Student: My target is a transglycosylase SLT domain-containing protein from Gallaecimonas: MPVEELKLCVSKAALDFKLASSLLYAIIKAEGGQKGSMNANSNGTLDLGVAQINSIHLPEMQRFYPKLTLTTLAYDTCTNVHVAARLFRGHLDQTQGDIWEAVGRYHSKTEHYKEKYQQRVASYWLEFSKAKR
My starting design is a 66-residue minibinder: MESSSKLVEILIQAFRNILEGDGDKEELKFAKEMAKQFMKRVTNNEHKDILRKIDFQLKKELKELK

Here is the predicted structure of the unmutated complex.
Amino acid sequence: MPVEELKLCVSKAALDFKLASSLLYAIIKAEGGQKGSMNANSNGTLDLGVAQINSIHLPEMQRFYPKLTLTTLAYDTCTNVHVAARLFRGHLDQTQGDIWEAVGRYHSKTEHYKEKYQQRVASYWLEFSKAKR
Amino acid sequence: MESSSKLVEILIQAFRNILEGDGDKEELKFAKEMAKQFMKRVTNNEHKDILRKIDFQLKKELKELK
Repeated sequence: MPVEELKLCVSKAALDFKLASSLLYAIIKAEGGQKGSMNANSNGTLDLGVAQINSIHLPEMQRFYPKLTLTTLAYDTCTNVHVAARLFRGHLDQTQGDIWEAVGRYHSKTEHYKEKYQQRVASYWLEFSKAKR
Repeated sequence: MESSSKLVEILIQAFRNILEGDGDKEELKFAKEMAKQFMKRVTNNEHKDILRKIDFQLKKELKELK
């Protein structure tokens, strides 16, 4: 039932941020995280939870989620997904609705990783289109 | 320059799956926006022709759902 919890969290966040839930789901899957994940980066930050939200975002996100902590971000699936949706909406607005440019910018890596990330997200979107409506 | 052939081919296959399935109105609207955006990024004429057909078919499906 963790898959159904994730899909429900994705649907609610996508509605709140006017995103296609299939795209948001594909982004979450491409990040490859799990509930409670805390993966250390070489620069001293952590990638947290199902969407692997980087801890550098915590101060900014506390403006919108005043009680947000590293623990709630890592363990609260719906909060984690909602933060991911907010961050992606920001990129989508910055690209004036250019979906795949926004996907590339969301990863916030060098140009070398941007296209590979886009392909990874697209592959999960394709998988979603096969599995069900 | 142009988007990679891998990304284009992945998206084309996803569009075909959506057209073959029972996609709801919101899914079809998103797919149509994706197809429209991607047509502008593709320079390969065969890919452009495929995307034009997909865009037309998505528009037709949307009209039928009304």
How does it sit?

Tutor: Two helices meet the target. The first lays L7, I10, L11, A14, F15 and I18 along the target helix bearing A122, W125 and L126. The second sets F30, M34 and F38 around target I99 and W100. All structures and binding effects here are computed, not observed.

Student: In helix 2, E27 grazes target R133, while F30 touches A20, L23, I99 and W125. Would E27M/F30Y disrupt binding?

Tutor: No, it enhances predicted binding and becomes the parent. M27 rests against target S22, W125 and S129, and Y30 hydrogen-bonds to A20's backbone. Either the nonpolar cover or the new bond could help.

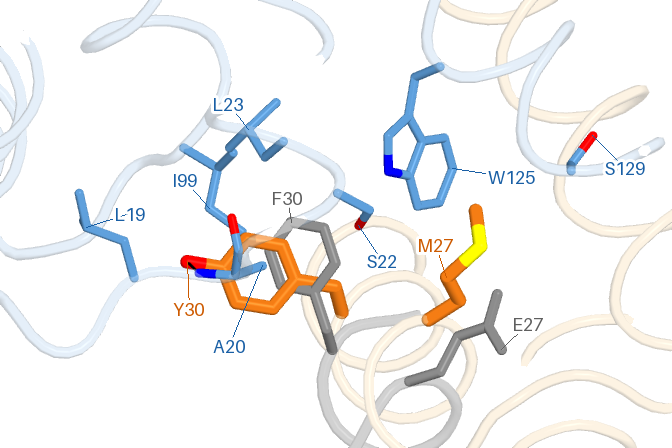
E27M/F30Y near target A20, S22 and W125, with old side chains gray, new ones orange and target residues blue. These views use one predicted model apiece and draw its polar contacts as dashes; only those that persist from model to model count as bonds in the text.

Student: In helix 1, K6 touches target Q119 and N17 hydrogen-bonds to S129. Is the binder improved by K6Y/N17G?

Tutor: It appears not; predicted binding worsens. Y6 still meets Q119, but glycine gives up the S129 bond and may loosen the helix.

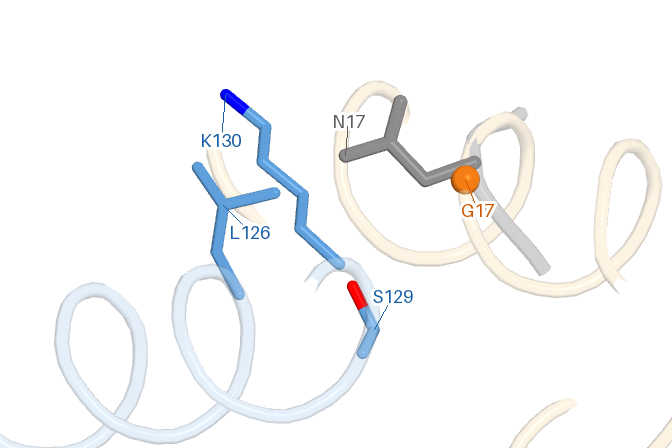
N17G near target L126, S129 and K130.

Student: I only have budget for improvements. Loop residue E2 has no steady contact, and I10 touches target Q119, A122 and L126. Does E2N/I10L qualify?

Tutor: It doesn't; computed binding is flat, so the parent stays. N2 remains free, and L10 loses only L126, apparently a dispensable contact.

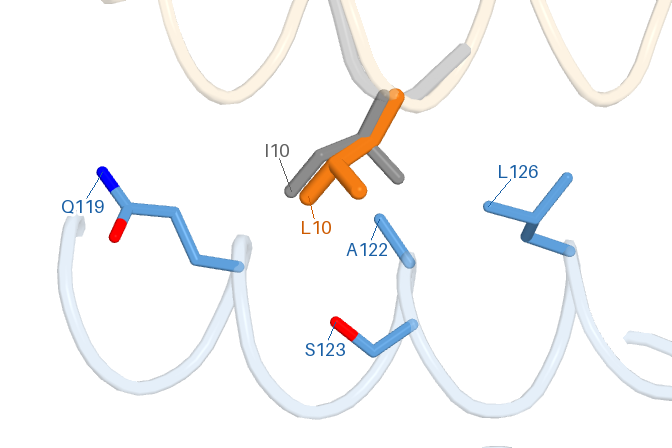
I10L near target Q119, A122 and L126.

Student: K6 meets target Q119, and L7 meets W100 and Q118. Is binding better with K6R/L7I?

Tutor: No, it is predicted to be far worse. R6 keeps Q119, while I7 trades W100 for Q119. Binder E26 also loses contact with target A20 and S21, suggesting a wider shift.

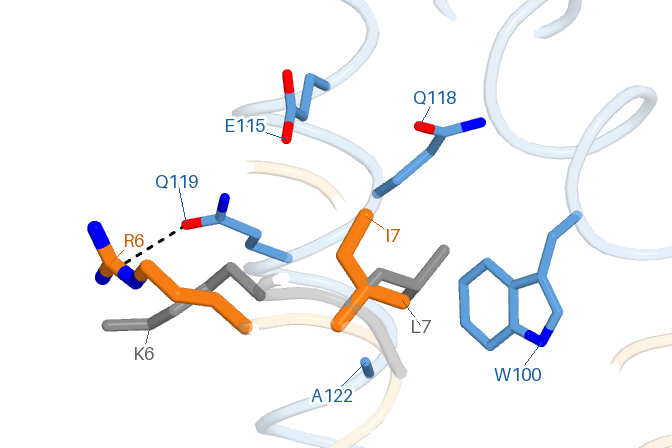
K6R/L7I near target W100, Q118 and Q119.

Student: M27 lies against target S22, W125 and S129, while loop residue T43 has no lasting contact. Would ordering M27E/T43K give me a better binder?

Tutor: No, a much worse one is expected. E27 only brushes S129, and K43 stays unengaged. Losing methionine's cover of W125 is the likely cost.

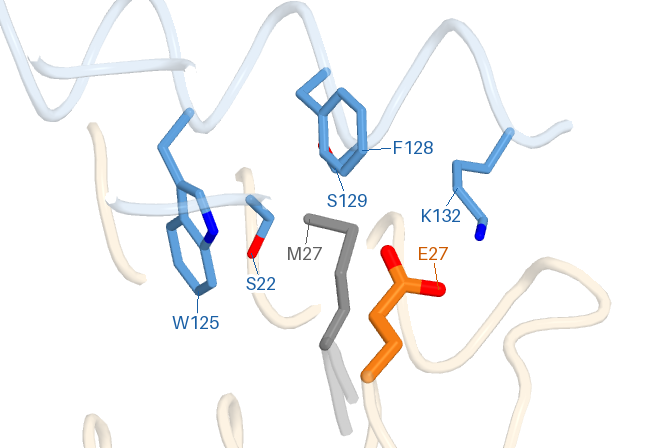
M27E near target S22, W125 and S129.

Student: Back to K6 on target Q119, and L7 on W100 and Q118. Would K6E/L7D disrupt binding?

Tutor: Yes, predicted binding is severely disrupted. No reliable arrangement emerges, so contacts cannot explain it. Placing a charge beside W100 may be costly.

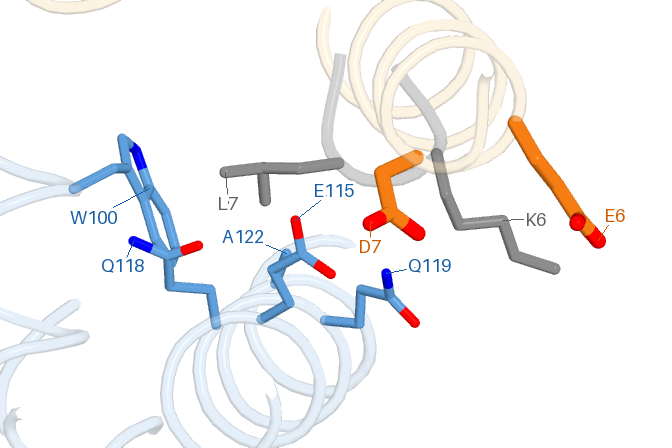
K6E/L7D laid onto the parent's pose, near target W100, Q118 and Q119.

Student: E26 touches target A20 and hydrogen-bonds to S21 and S22, while M27 covers W125. Is the binder improved by E26I/M27H?

Tutor: It appears not; modelled binding worsens. I26 keeps only A20, and H27 bonds to S22 but leaves W125. Those bonds probably cannot replace both the glutamate's network and the methionine's packing.

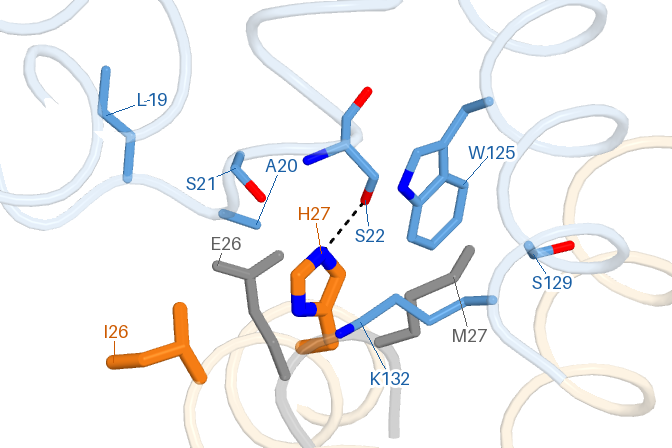
E26I/M27H near target A20, S21, S22 and W125.

Student: I10 touches target Q119, A122 and L126, and F38 leans on W100. Does I10L/F38P earn a place in my budget?

Tutor: It doesn't; predicted binding drops sharply. L10 loses L126, and P38 has no steady contact. Since I10L is tolerated earlier, I suspect proline, which removes an aromatic contact and can distort helix 2.

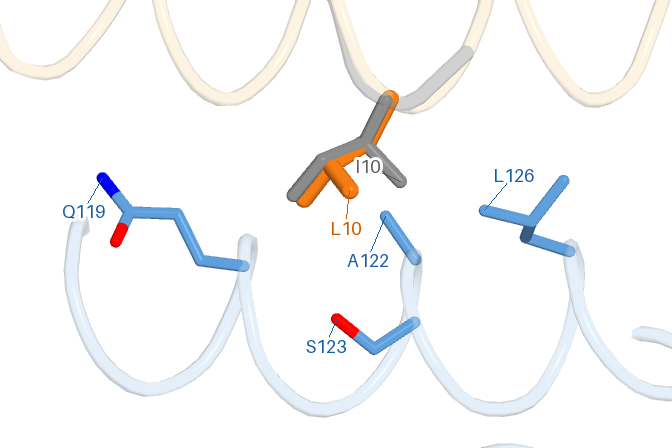
I10L near target Q119, A122 and L126.

Student: With E26 holding target S21 and S22, and M27 on W125, is binding better with E26I/M27E?

Tutor: No, it is computed to be worse. I26 touches target K18, L19 and A20, while E27 takes over the serine bonds and forms a salt bridge with K132. Even these apparently cannot offset leaving W125 and losing some helix 1 contacts.

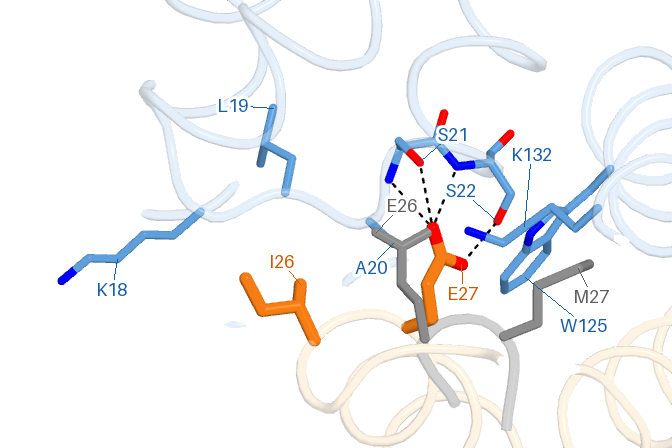
E26I/M27E near target S21, S22, W125 and K132.

Student: L7 meets target W100 and Q118, and E26 holds those serines. Would ordering L7I/E26I give me a better binder?

Tutor: No, a far worse one, by prediction. I7 keeps both partners and adds Q119, but I26 cannot bond to the serines, and M27 slips off target S22 and W125. The damage may lie there, though both variants containing L7I fare badly.

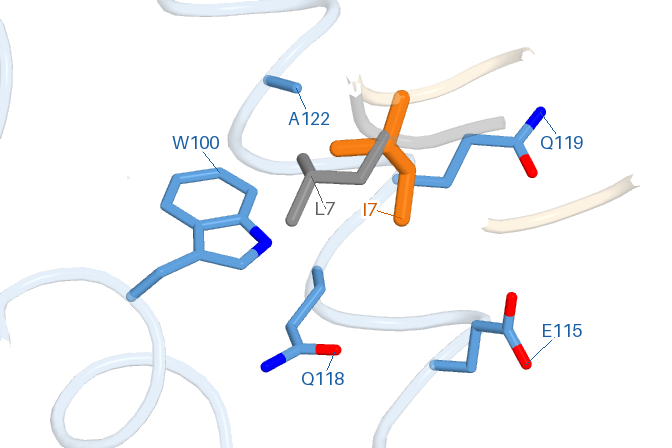
L7I near target W100, Q118 and Q119.

Student: L7 sits on target W100 and Q118, and D22, in the binder's connecting loop, grazes K132. Would L7V/D22N disrupt binding?

Tutor: No, it enhances predicted binding, and this is the new parent. V7 touches target Q118 and Q119, and N22 meets K130. Binder G23 gains a backbone bond with A131, and M27 reaches F128. Removing the charge may let the loop settle, but neither change is tested alone.

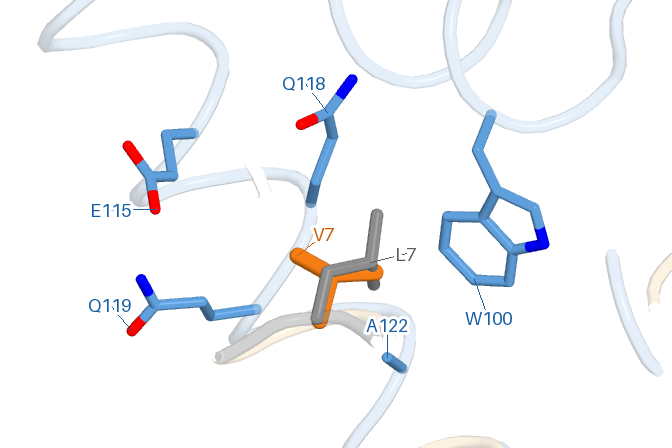
L7V near target W100, Q118 and Q119.

Student: A14 faces target W125 and L126, and Q37 bonds to the backbone of G97 and I99. Is the binder improved by A14L/Q37M?

Tutor: It appears not; computed binding worsens greatly. M37 cannot make those bonds. L14 keeps its partners, but its bulk may push helix 1 away, since binder F15 loses W125.

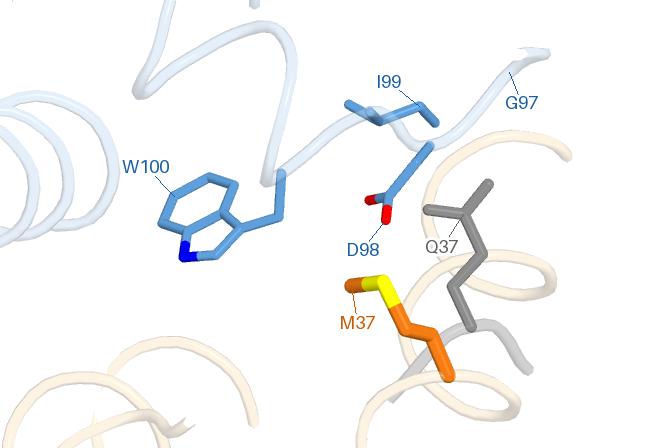
Q37M near target G97, D98, I99 and W100.

Student: I10 touches target Q119, A122 and L126, while M39 in helix 2 has no steady partner. Does I10L/M39H qualify for my budget?

Tutor: It doesn't; predicted binding is flat, and the parent stays. L10 again loses L126 and H39 remains unengaged, so both changes seem tolerated.

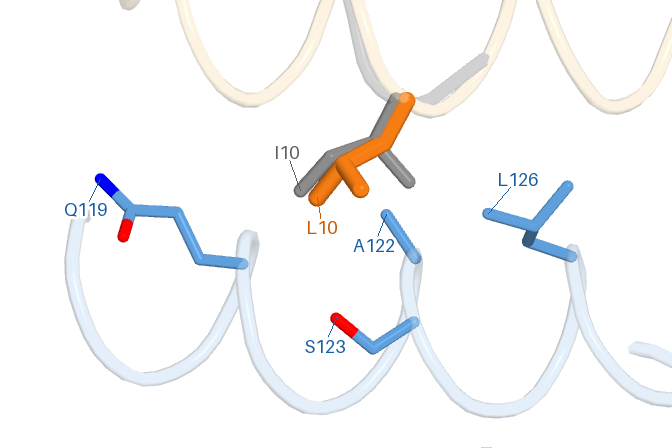
I10L near target Q119, A122 and L126.

Student: Y30 now touches target A20, and A31 just reaches W125. Is binding better with Y30F/A31E?

Tutor: No, far worse in the prediction. F30 adds target L23, I99 and W125, but E31 presses against W125 and the binder's loop loses K130 and A131. A charge crowded against that ring is the likelier culprit.

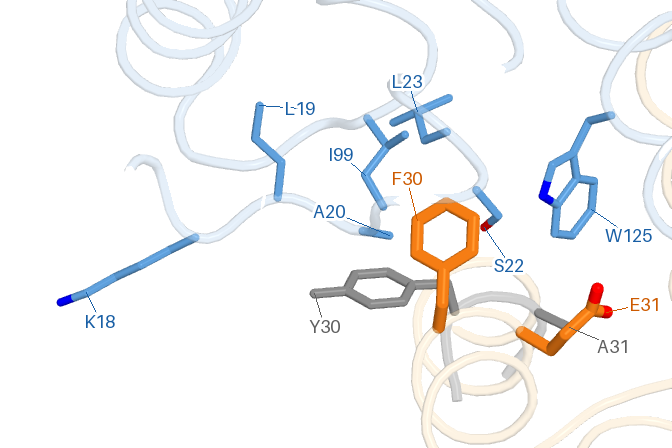
Y30F/A31E near target A20, L23, I99 and W125.

Student: S3, near the binder's start, brushes target E111, and M27 contacts S22, W125, F128 and S129. Would ordering S3K/M27Y give me a better binder?

Tutor: No, a much worse one is expected. K3 only grazes E115, Y27 misses F128, and the loop again loses K130 and A131. A rigid ring probably fits less well than flexible methionine.

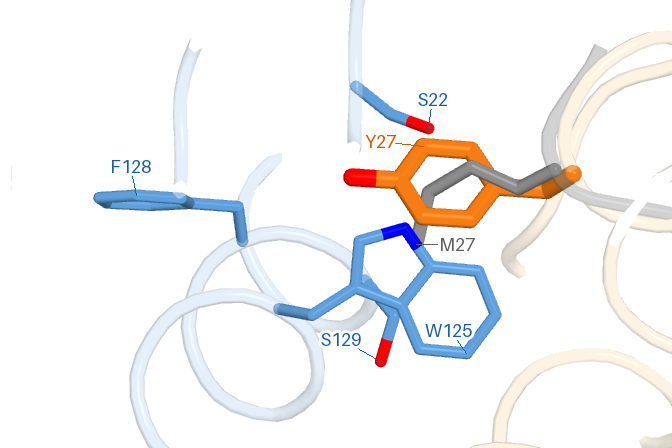
M27Y near target S22, W125, F128 and S129.

Student: L11 touches target W100, A122 and W125, and Y30 touches A20. Would L11N/Y30E disrupt binding?

Tutor: No, predicted binding looks undisturbed, and the parent stays. N11 keeps only W100, E30 touches A20 and W125, and binder V7 gains W100. The contacts don't clearly explain this tolerance.

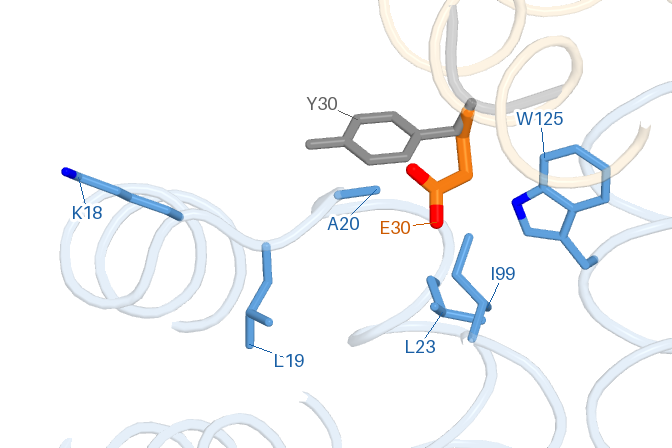
Y30E near target A20, I99 and W125.

Student: Which design comes out best?

Tutor: The one carrying L7V/D22N/E27M/F30Y. It is predicted to bind far better than the start, with a confidently modelled interface: MESSSKVVEILIQAFRNILEGNGDKEMLKYAKEMAKQFMKRVTNNEHKDILRKIDFQLKKELKELK

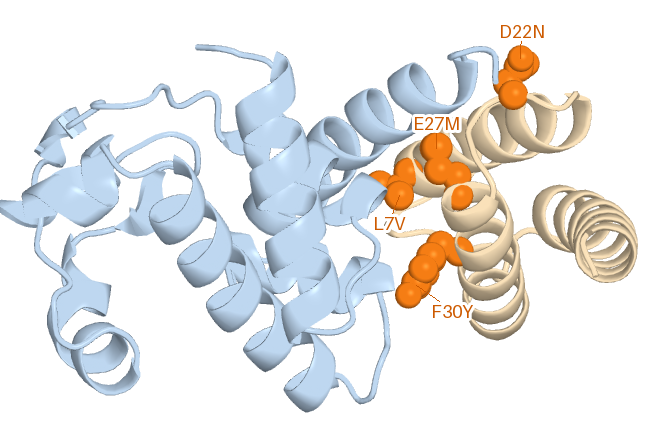
The whole final complex, with the target pale blue, the binder pale orange and the side chains of L7V/D22N/E27M/F30Y as orange spheres.

Student: What does this target want from a binder?

Tutor: The predictions favor nonpolar cover over target W100 and W125, edged with hydrogen bonds. On the binder, that means flexible M27, aromatic F38 and small residues at 14 and 31. Polar anchors come from N17 to target S129, E26 to S21 and S22, and Q37 to the G97 and I99 backbone. Valine at 7 with asparagine at 22 is also favored, while positions 10, 11 and 30 show some latitude.

Because the changes come in pairs, individual roles remain inferences. Still, the predictions argue against removing those anchors, or placing isoleucine or aspartate at 7, glutamate or a ring at 27, a charge at 31, or proline at 38.